Client: The target is a GYD domain-containing protein from a Deltaproteobacteria bacterium, possibly a single domain of it. Its sequence is: MPVYVSLLRFTQQGVEAVKEQGSRMDRIKEAYRAAGGELIAYYATRGRYDGIAVYRMKDDAAAAAFCLAIMSKGNVRSETMRAFEEAEYREILGNLPS

My starting nanobody is: QVKLQESGGGLVQPGESLTLSCAVSVRNFKYVDVGWYRQAPGKQREMVASITASGRTDYLDSVKGRFTVSRDNTKNTVKLQMNSLKPEDTAIYYCNAEDFDFVSEKQYWGQGTQVTVSS

Here is the predicted structure of the unmutated complex.
Amino acid sequence: MPVYVSLLRFTQQGVEAVKEQGSRMDRIKEAYRAAGGELIAYYATRGRYDGIAVYRMKDDAAAAAFCLAIMSKGNVRSETMRAFEEAEYREILGNLPS
Amino acid sequence: QVKLQESGGGLVQPGESLTLSCAVSVRNFKYVDVGWYRQAPGKQREMVASITASGRTDYLDSVKGRFTVSRDNTKNTVKLQMNSLKPEDTAIYYCNAEDFDFVSEKQYWGQGTQVTVSS
Repeated sequence: MPVYVSLLRFTQQGVEAVKEQGSRMDRIKEAYRAAGGELIAYYATRGRYDGIAVYRMKDDAAAAAFCLAIMSKGNVRSETMRAFEEAEYREILGNLPS
Repeated sequence: QVKLQESGGGLVQPGESLTLSCAVSVRNFKYVDVGWYRQAPGKQREMVASITASGRTDYLDSVKGRFTVSRDNTKNTVKLQMNSLKPEDTAIYYCNAEDFDFVSEKQYWGQGTQVTVSS
């Protein structure tokens, strides 16, 4: 199952709405499951980005739809990359033309 | 705008069945967790049944085996099938939706529907 990395920035609306509430991460994990995927890791960050989500999704269309669902709430913007785990990347390198 | 509307309440005899329905007007309903709560006069509101976005269910012990919660993501509805109703099930039943968000958690409540089981 493909892996993705989303870099998250809070919008002004998101910064104003931010609260620490008990089950928020559990709700987020359930949303990834409902999309047919899995949240692998989440890190709150400081600097240019406010968070990093690493997750699996069925394909690019599923990842894109989920990212749009998140962004449609107006609290975050995401920049998303397709990521390759080490074994997967080794396979890609093994297919380089000779 | 999120809006929840319950329906299906009424007056029934002990042992009868009712189906409650919650219509949930929200963008991306498939990512929303939904619960049924009830409140009898003079008592605290209690969770009766819940269904997560991925379809996992949970029930209050006293209703296990009698109540079944289900969801239809194509119709944006959640139903509570209530079988073998007892007088102690008399309450106002509320639908609750929990949306996901990286910054905050939001909950939404319906107006409630009365269920009365005659004693």

What is the site like?

Consultant: It is mostly helical, with contributions from strands and loops, and it mixes hydrophobic and charged side chains. All the structures and binding outcomes we discuss are computed rather than measured. Numbering runs sequentially along each chain, with no antibody scheme.

Client: In the binder's CDR3, D99 forms a salt bridge with target K73, and D101 hydrogen-bonds to target N75. F102 sits among target L8, I28, Y32, Y42 and I70, with a backbone hydrogen bond to R24. What do D99→Q, D101→S and F102→W together do to engagement?

Consultant: Probably much weaker engagement. No reliable bound structure emerges. Tryptophan may overfill the pocket, but two negative charges also disappear, so the cause is unresolved.

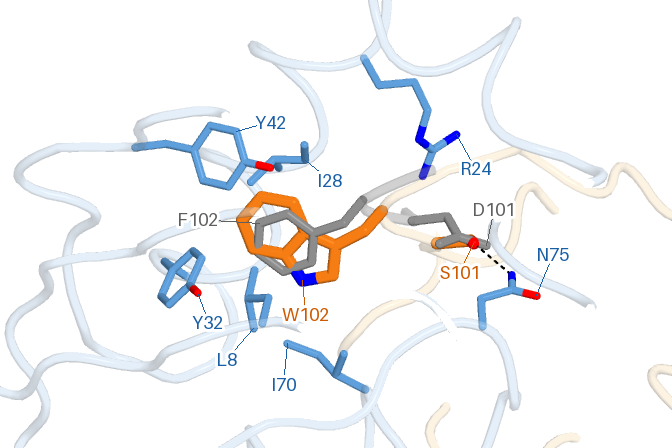
F102→W and D101→S near target L8, Y32, Y42 and N75, with old side chains gray, new ones orange and target residues blue. Each close-up shows one of several predicted models, with close polar atoms joined by dashes; the text counts only contacts that most of the models share.

Client: Binder F100 contacts target R27, I28, A31, F66, I70 and K73. Is the F100→Y variant a stronger binder?

Consultant: No, it is predicted to be weaker, and its position on the target is uncertain. This largely nonpolar patch may have no room or partner for an added hydroxyl.

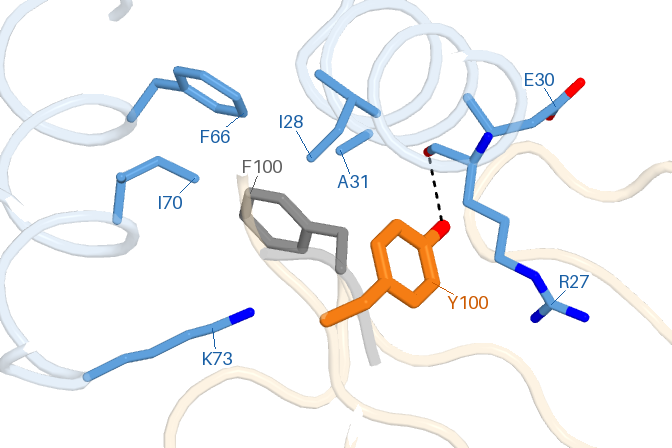
F100→Y beside target I28, A31, F66 and I70.

Client: Does F102→E alone, replacing the binder's ring among target L8, I28, Y32, Y42 and I70, strengthen its hold?

Consultant: No, predicted binding gets far weaker, with no dependable binding mode. Glutamate probably sacrifices the ring's packing and puts a charge where shedding water is costly.

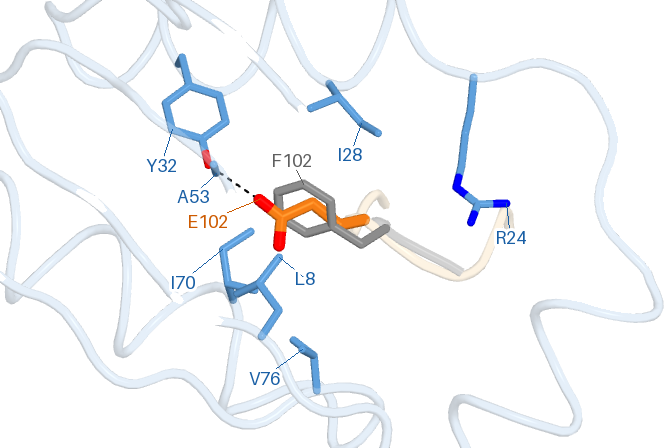
F102→E among target L8, I28, Y32 and I70.

Client: Binder A53 grazes target E30 and A34, while S54 hydrogen-bonds to target E30 and contacts R33. Binder S104 skims target A17, K19 and R24. Would A53→S, S54→D and S104→Y be worth keeping?

Consultant: No, predicted binding declines sharply, and the complex is poorly defined. Aspartate could repel target E30, or tyrosine could crowd its neighbors, but neither effect is isolated.

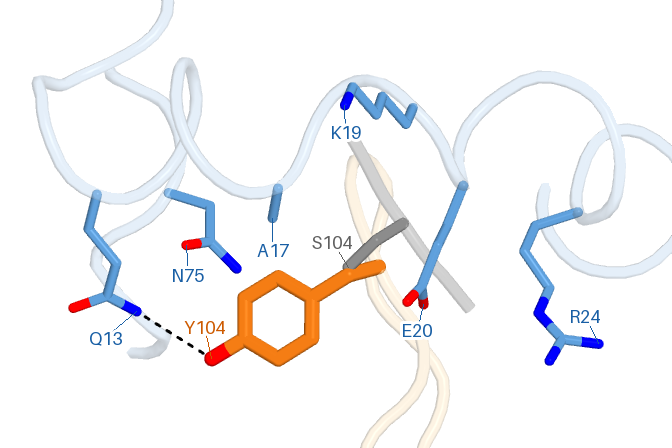
S104→Y near target A17, K19 and R24.

Client: In CDR1, binder Y31 rests against target A31, A34, A35, F66 and A69. What is the impact of Y31→M with S54→N, which replaces the serine bonded to target E30?

Consultant: Predicted binding strength drops steeply, leaving no trustworthy contacts. Flexible methionine may cover this patch less well than a flat ring, though the serine's loss could also matter.

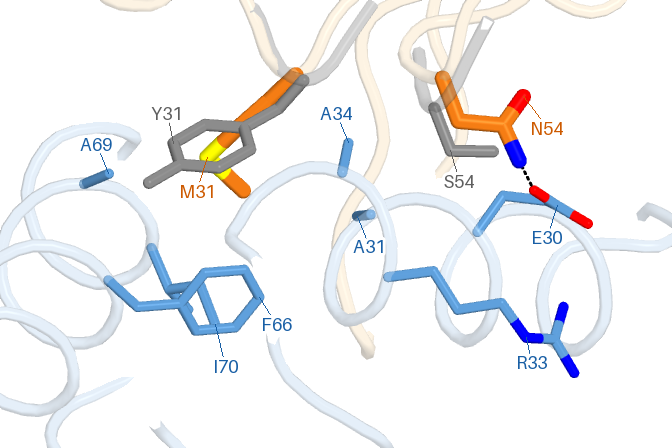
Y31→M and S54→N near target E30, A31, R33 and F66.

Client: What should I expect from D99→S and S104→T, at the binder's salt bridge to target K73 and its light contact with A17, K19 and R24?

Consultant: Probably weaker engagement, without a settled arrangement. Serine cannot replace the charge pairing, which is one possible cause. Threonine's branching is another.

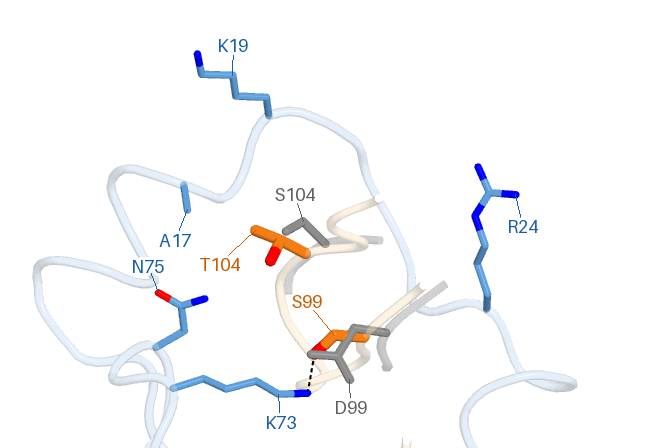
S104→T and D99→S near target A17, K19, R24 and K73.

Client: Y31→H changes the binder's ring beside target F66 and A69, and D101→K changes its hydrogen-bond partner for N75. Is this variant stronger?

Consultant: No, it is modelled as much weaker and cannot be placed reliably. Histidine is more polar, and lysine brings positive charge toward target K73, so either could be responsible.

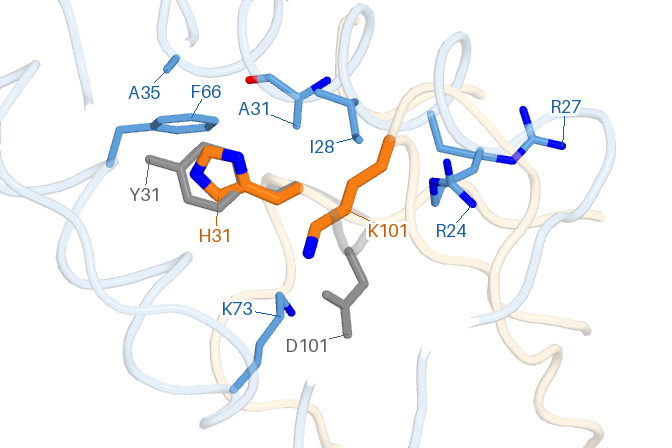
Y31→H and D101→K, overlaid on the earlier design's pose, near target A31, F66 and K73.

Client: Binder N28 brushes target A69 and S72, and D58 has no consistent contact. Binder E105 touches target Q21, hydrogen-bonds to S23 and pairs with R27. Do N28→F, D58→N and E105→R strengthen binding?

Consultant: No, predicted binding stays roughly where it was, and the starting design remains the incumbent, our best so far. Binder F28 lies against target A69 and S72, while N58 stays uninvolved. Binder R105 contacts target R24 and makes a backbone hydrogen bond to E20. Gains may offset losses, or the original salt bridge may contribute little.

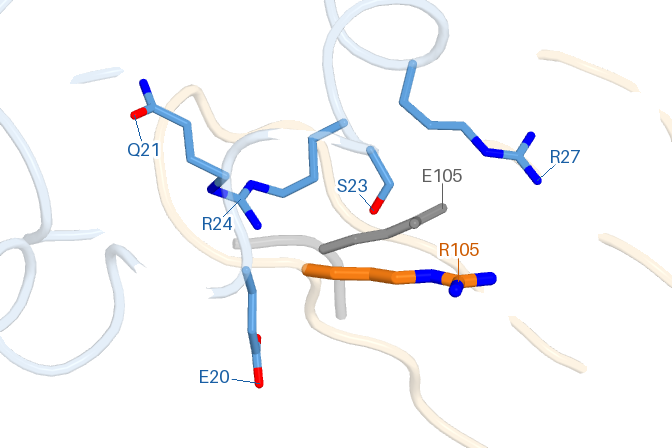
E105→R near target E20, S23, R24 and R27.

Client: Binder Y31 and F100 both touch target A31 and F66. Would Y31→F with F100→V be worth adopting?

Consultant: No, binding is expected to decline, and the docking is uncertain. Branched valine might suit the loop poorly, but this pair cannot tell us what either mutation does alone.

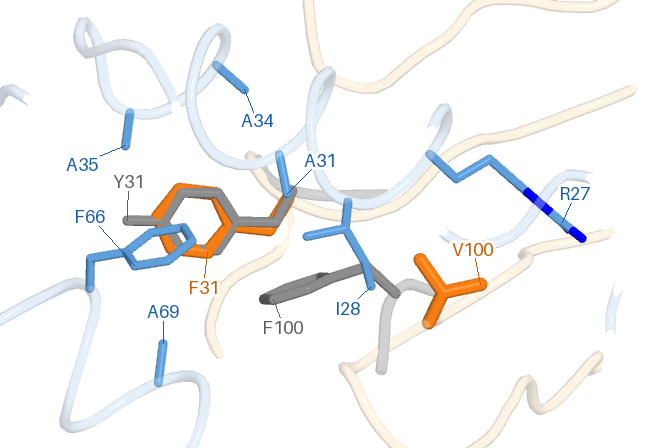
Y31→F and F100→V near target I28, A31, F66 and A69.

Client: Binder K30 makes glancing contact with target A34 and A35, and D33 forms a salt bridge with target R27. How do K30→I and D33→S affect binding?

Consultant: Predicted binding strength increases, so both carry forward in a new incumbent. Binder I30 only grazes target A34, and S33 rests against target R27. Binder A53 now contacts target E30, S54 adds a backbone hydrogen bond to it, and V103 reaches target A17. The nanobody may seat better overall, though neither mutation earns the credit alone.

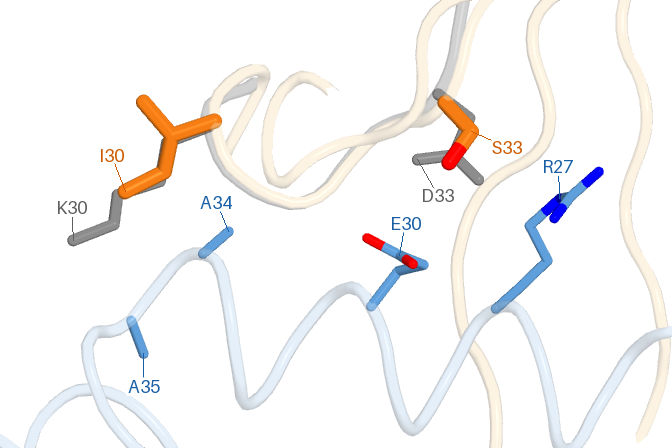
D33→S and K30→I near target R27, E30, A34 and A35.

Client: Binder V103 touches target F10, G14, A17, V18 and N75, and shares a backbone hydrogen bond with K19. What follows from V103→W?

Consultant: Probably weaker engagement. Tryptophan contacts target L8, F10, N75 and V76, but gives up G14, A17, V18 and the K19 bond. Binder F100 also loses target F66. The bulky ring seems to displace the loop from where valine fits.

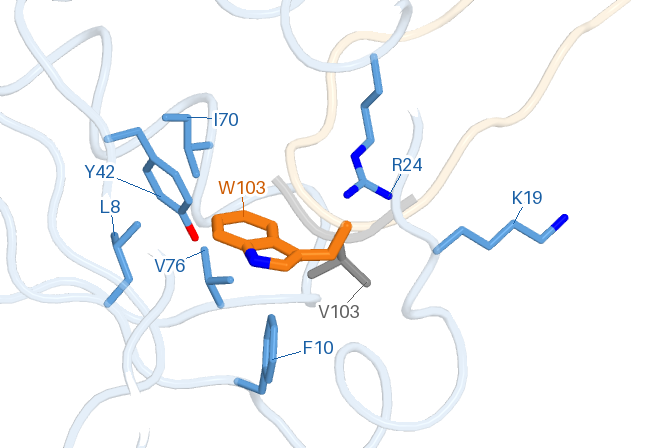
V103→W near target L8, F10, K19 and V76.

Client: Binder S54 hydrogen-bonds to target E30 and touches R33, and D101 still bonds to N75. Is a variant with S54→N and D101→P stronger?

Consultant: No, the prediction is far weaker binding, with no convincing complex. Proline removes a hydrogen-bonding side chain and constrains the backbone, while asparagine may fit poorly beside target E30. Either could contribute.

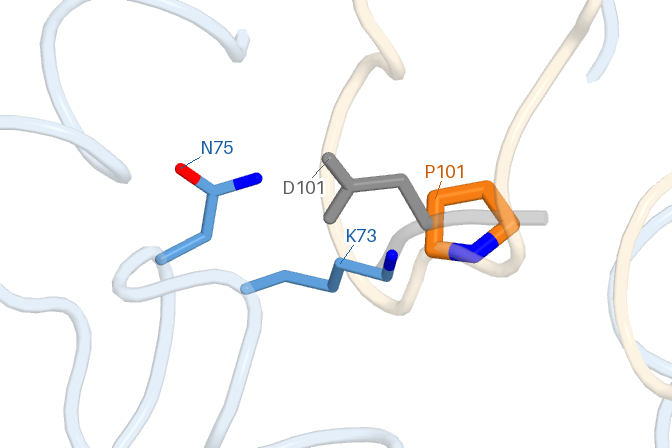
D101→P near target K73 and N75.

Client: Binder D99 pairs with target K73. F100 touches target R27, I28, A31, F66, I70 and K73, with a backbone hydrogen bond to that lysine. Binder E105 now lies against target R24. Do D99→E, F100→G and E105→S strengthen the hold?

Consultant: Yes, they strengthen predicted binding, and all three enter the incumbent. Binder E99 only brushes target K73, G100 keeps the backbone bond, and S105 hydrogen-bonds to target Q21 and S23. Binder F102 also gains target A53. Glycine may let the loop settle better. Its own contribution is unknown, but the ring's many contacts appear dispensable in this combination.

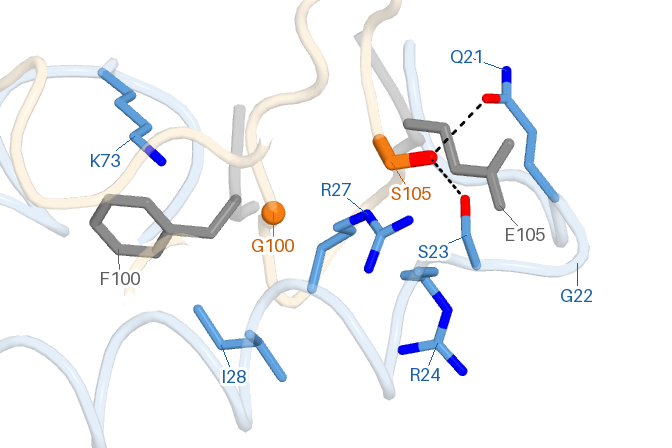
F100→G and E105→S near target Q21, S23, I28 and K73.

Client: Binder S33 contacts target R27, S54 bonds to target E30, and D101 touches K73 while bonding to N75. Would S33→A, S54→G and D101→N be worth keeping?

Consultant: No, computed binding declines greatly, with no clear placement. Two hydroxyls and a negative charge go at once, so the loss may be spread over several polar contacts.

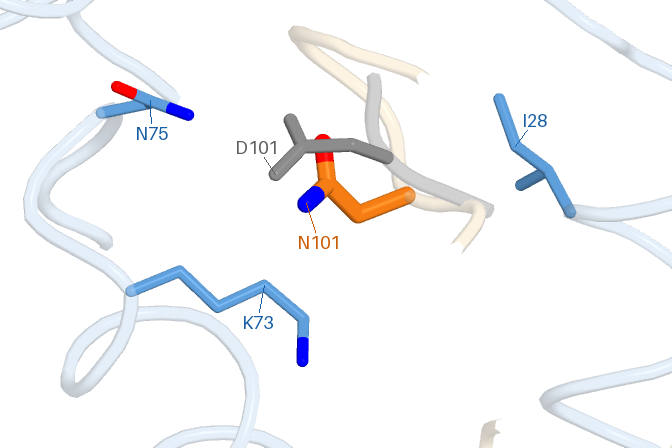
D101→N near target I28, K73 and N75.

Client: Binder Y31 still contacts target A31, A34, A35, F66 and A69. What is the impact of Y31→F by itself?

Consultant: Predicted binding strength increases, making this the incumbent. Phenylalanine keeps target A31, F66 and A69, and trades A34 and A35 for I28 and I70. Binder I30 now lies against target A31 and A34, and binder N28 hydrogen-bonds to S72. Without its hydroxyl, the ring probably settles deeper, onto surface that binder F100 once covered. That may help explain the different result alongside F100→V.

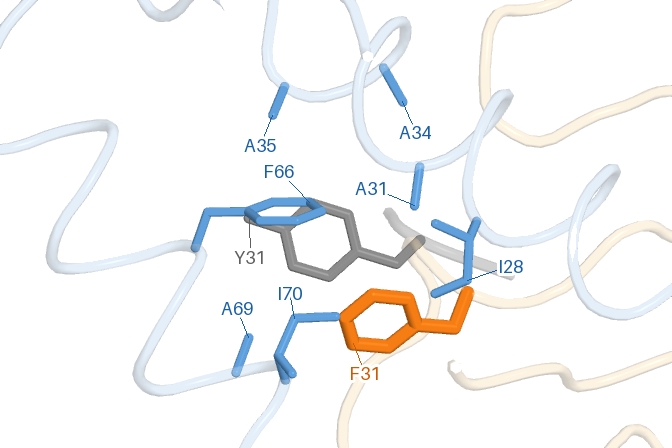
Y31→F among target I28, A31, F66, A69 and I70.

Client: In CDR2, binder T52 touches and hydrogen-bonds to target E30. What do you expect from T52→N?

Consultant: Probably little change in engagement, so the incumbent keeps threonine. Asparagine preserves both interactions, although binder S54 loses its bonds to target E30 and its contact with R33. Those S54 contacts may therefore not be essential.

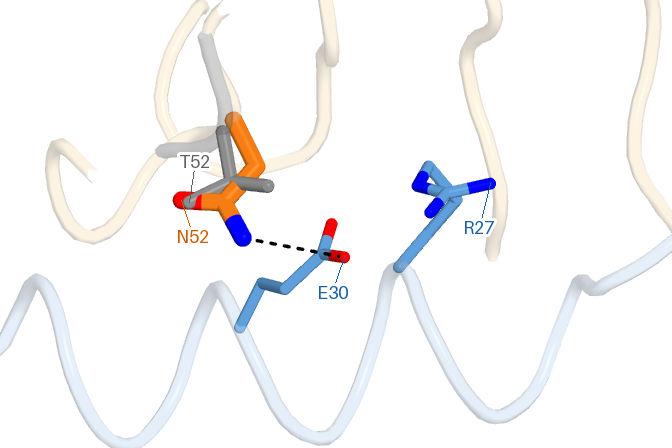
T52→N near target R27 and E30.

Client: Binder S33 rests against target R27, and V103 against F10, G14, A17, V18 and N75. Do S33→H and V103→D make a stronger binder?

Consultant: No, a much weaker one is predicted. Histidine still touches target R27, but aspartate retains only F10. Binder E98 loses a hydrogen bond to target S23, E99 a salt bridge with K73, and F102 its backbone bond to R24. A charge in valine's nonpolar niche plausibly unsettles CDR3, though histidine may share the blame.

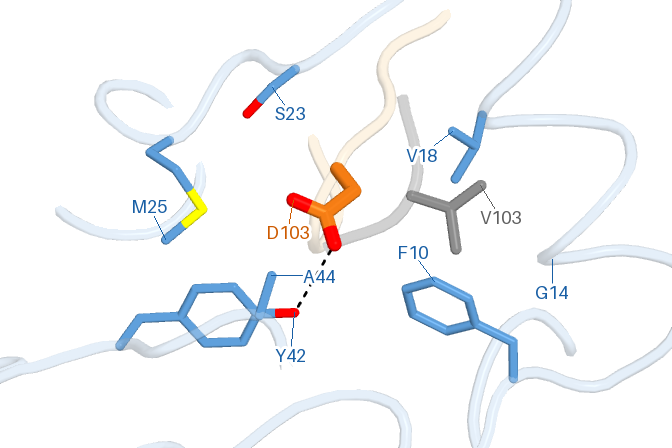
V103→D near target F10, G14 and V18.

Client: Binder S105 hydrogen-bonds to target S23 and touches R24. Does restoring glutamate with S105→E strengthen binding?

Consultant: No, modelled binding gets far weaker. Glutamate contacts target Q21, S23 and R24, keeps the S23 bond and forms a salt bridge with target R27. However, binder E98 loses its bond to S23, D101 its salt bridge with K73, and F102 its contact with M25. The longer, charged side chain seems to gain local contacts at the expense of the rest of the loop.

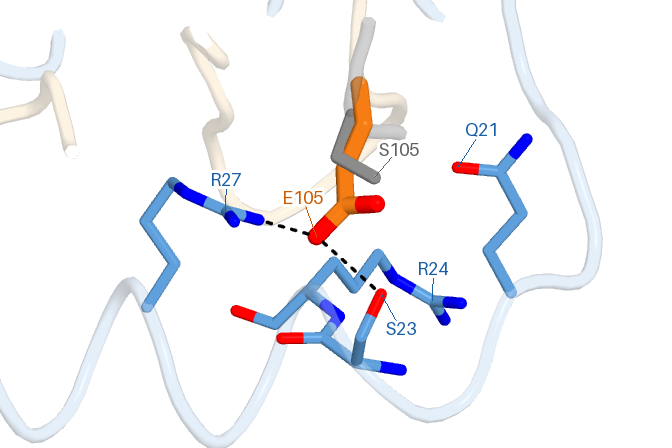
S105→E near target Q21, S23, R24 and R27.

Client: Binder F31 sits against target I28, A31, F66, A69 and I70. Would F31→I be worth adopting?

Consultant: No, predicted binding falls sharply. Isoleucine merely skims target A34. CDR1 rearranges, with binder F29 meeting target K73, I30 shifting from A34 and A35 to F66 and A69, and N28 losing its S72 bond. Hydrophobicity alone seems insufficient without the ring's shape and reach.

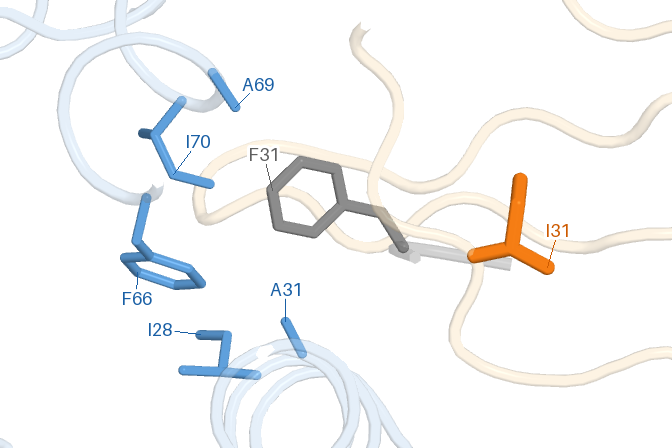
F31→I near target I28, A31, F66, A69 and I70.

Client: Which design is best overall?

Consultant: The incumbent carrying K30→I, Y31→F, D33→S, D99→E, F100→G and E105→S. It is predicted to bind far better than the start, with a confidently modelled interface. Its sequence is: QVKLQESGGGLVQPGESLTLSCAVSVRNFIFVSVGWYRQAPGKQREMVASITASGRTDYLDSVKGRFTVSRDNTKNTVKLQMNSLKPEDTAIYYCNAEEGDFVSSKQYWGQGTQVTVSS

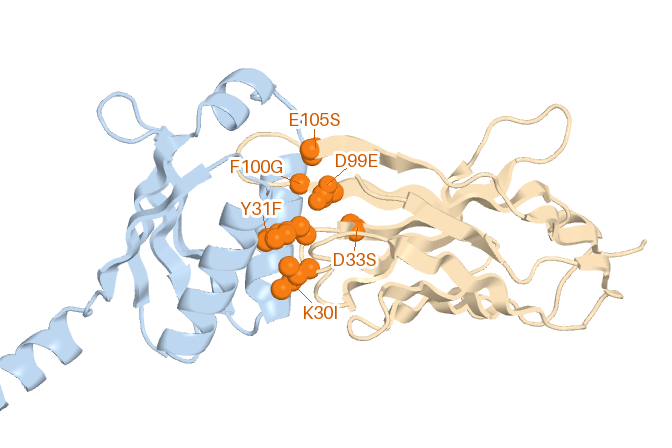
The final complex, with the target pale blue, the binder pale orange and side chains that differ from the start shown as orange spheres.

Client: What does this target want from a binder?

Consultant: The predictions favor three well-fitted hydrophobic side chains. Binder F31 covers target I28, A31, F66, A69 and I70. Binder F102 fills the pocket around target L8, Y32 and Y42, and compact V103 fits beside target F10 and V18.

Around them, the predictions favor acidic residues at binder 99 and 101 facing target K73, and at 98 facing target R27. Target E30 takes a hydrogen bond from threonine or asparagine at binder 52, plus a salt bridge from R56. Serine suits binder 105, while I30, S33 and G100 are supported only in combination with other mutations.

They disfavor a negative charge at binder 102 and probably 103, tryptophan at 103, tyrosine at 100, isoleucine at 31 and, in the final loop, glutamate at 105. An extra salt bridge or a bigger side chain appears worthwhile only if the rest of the interface stays seated.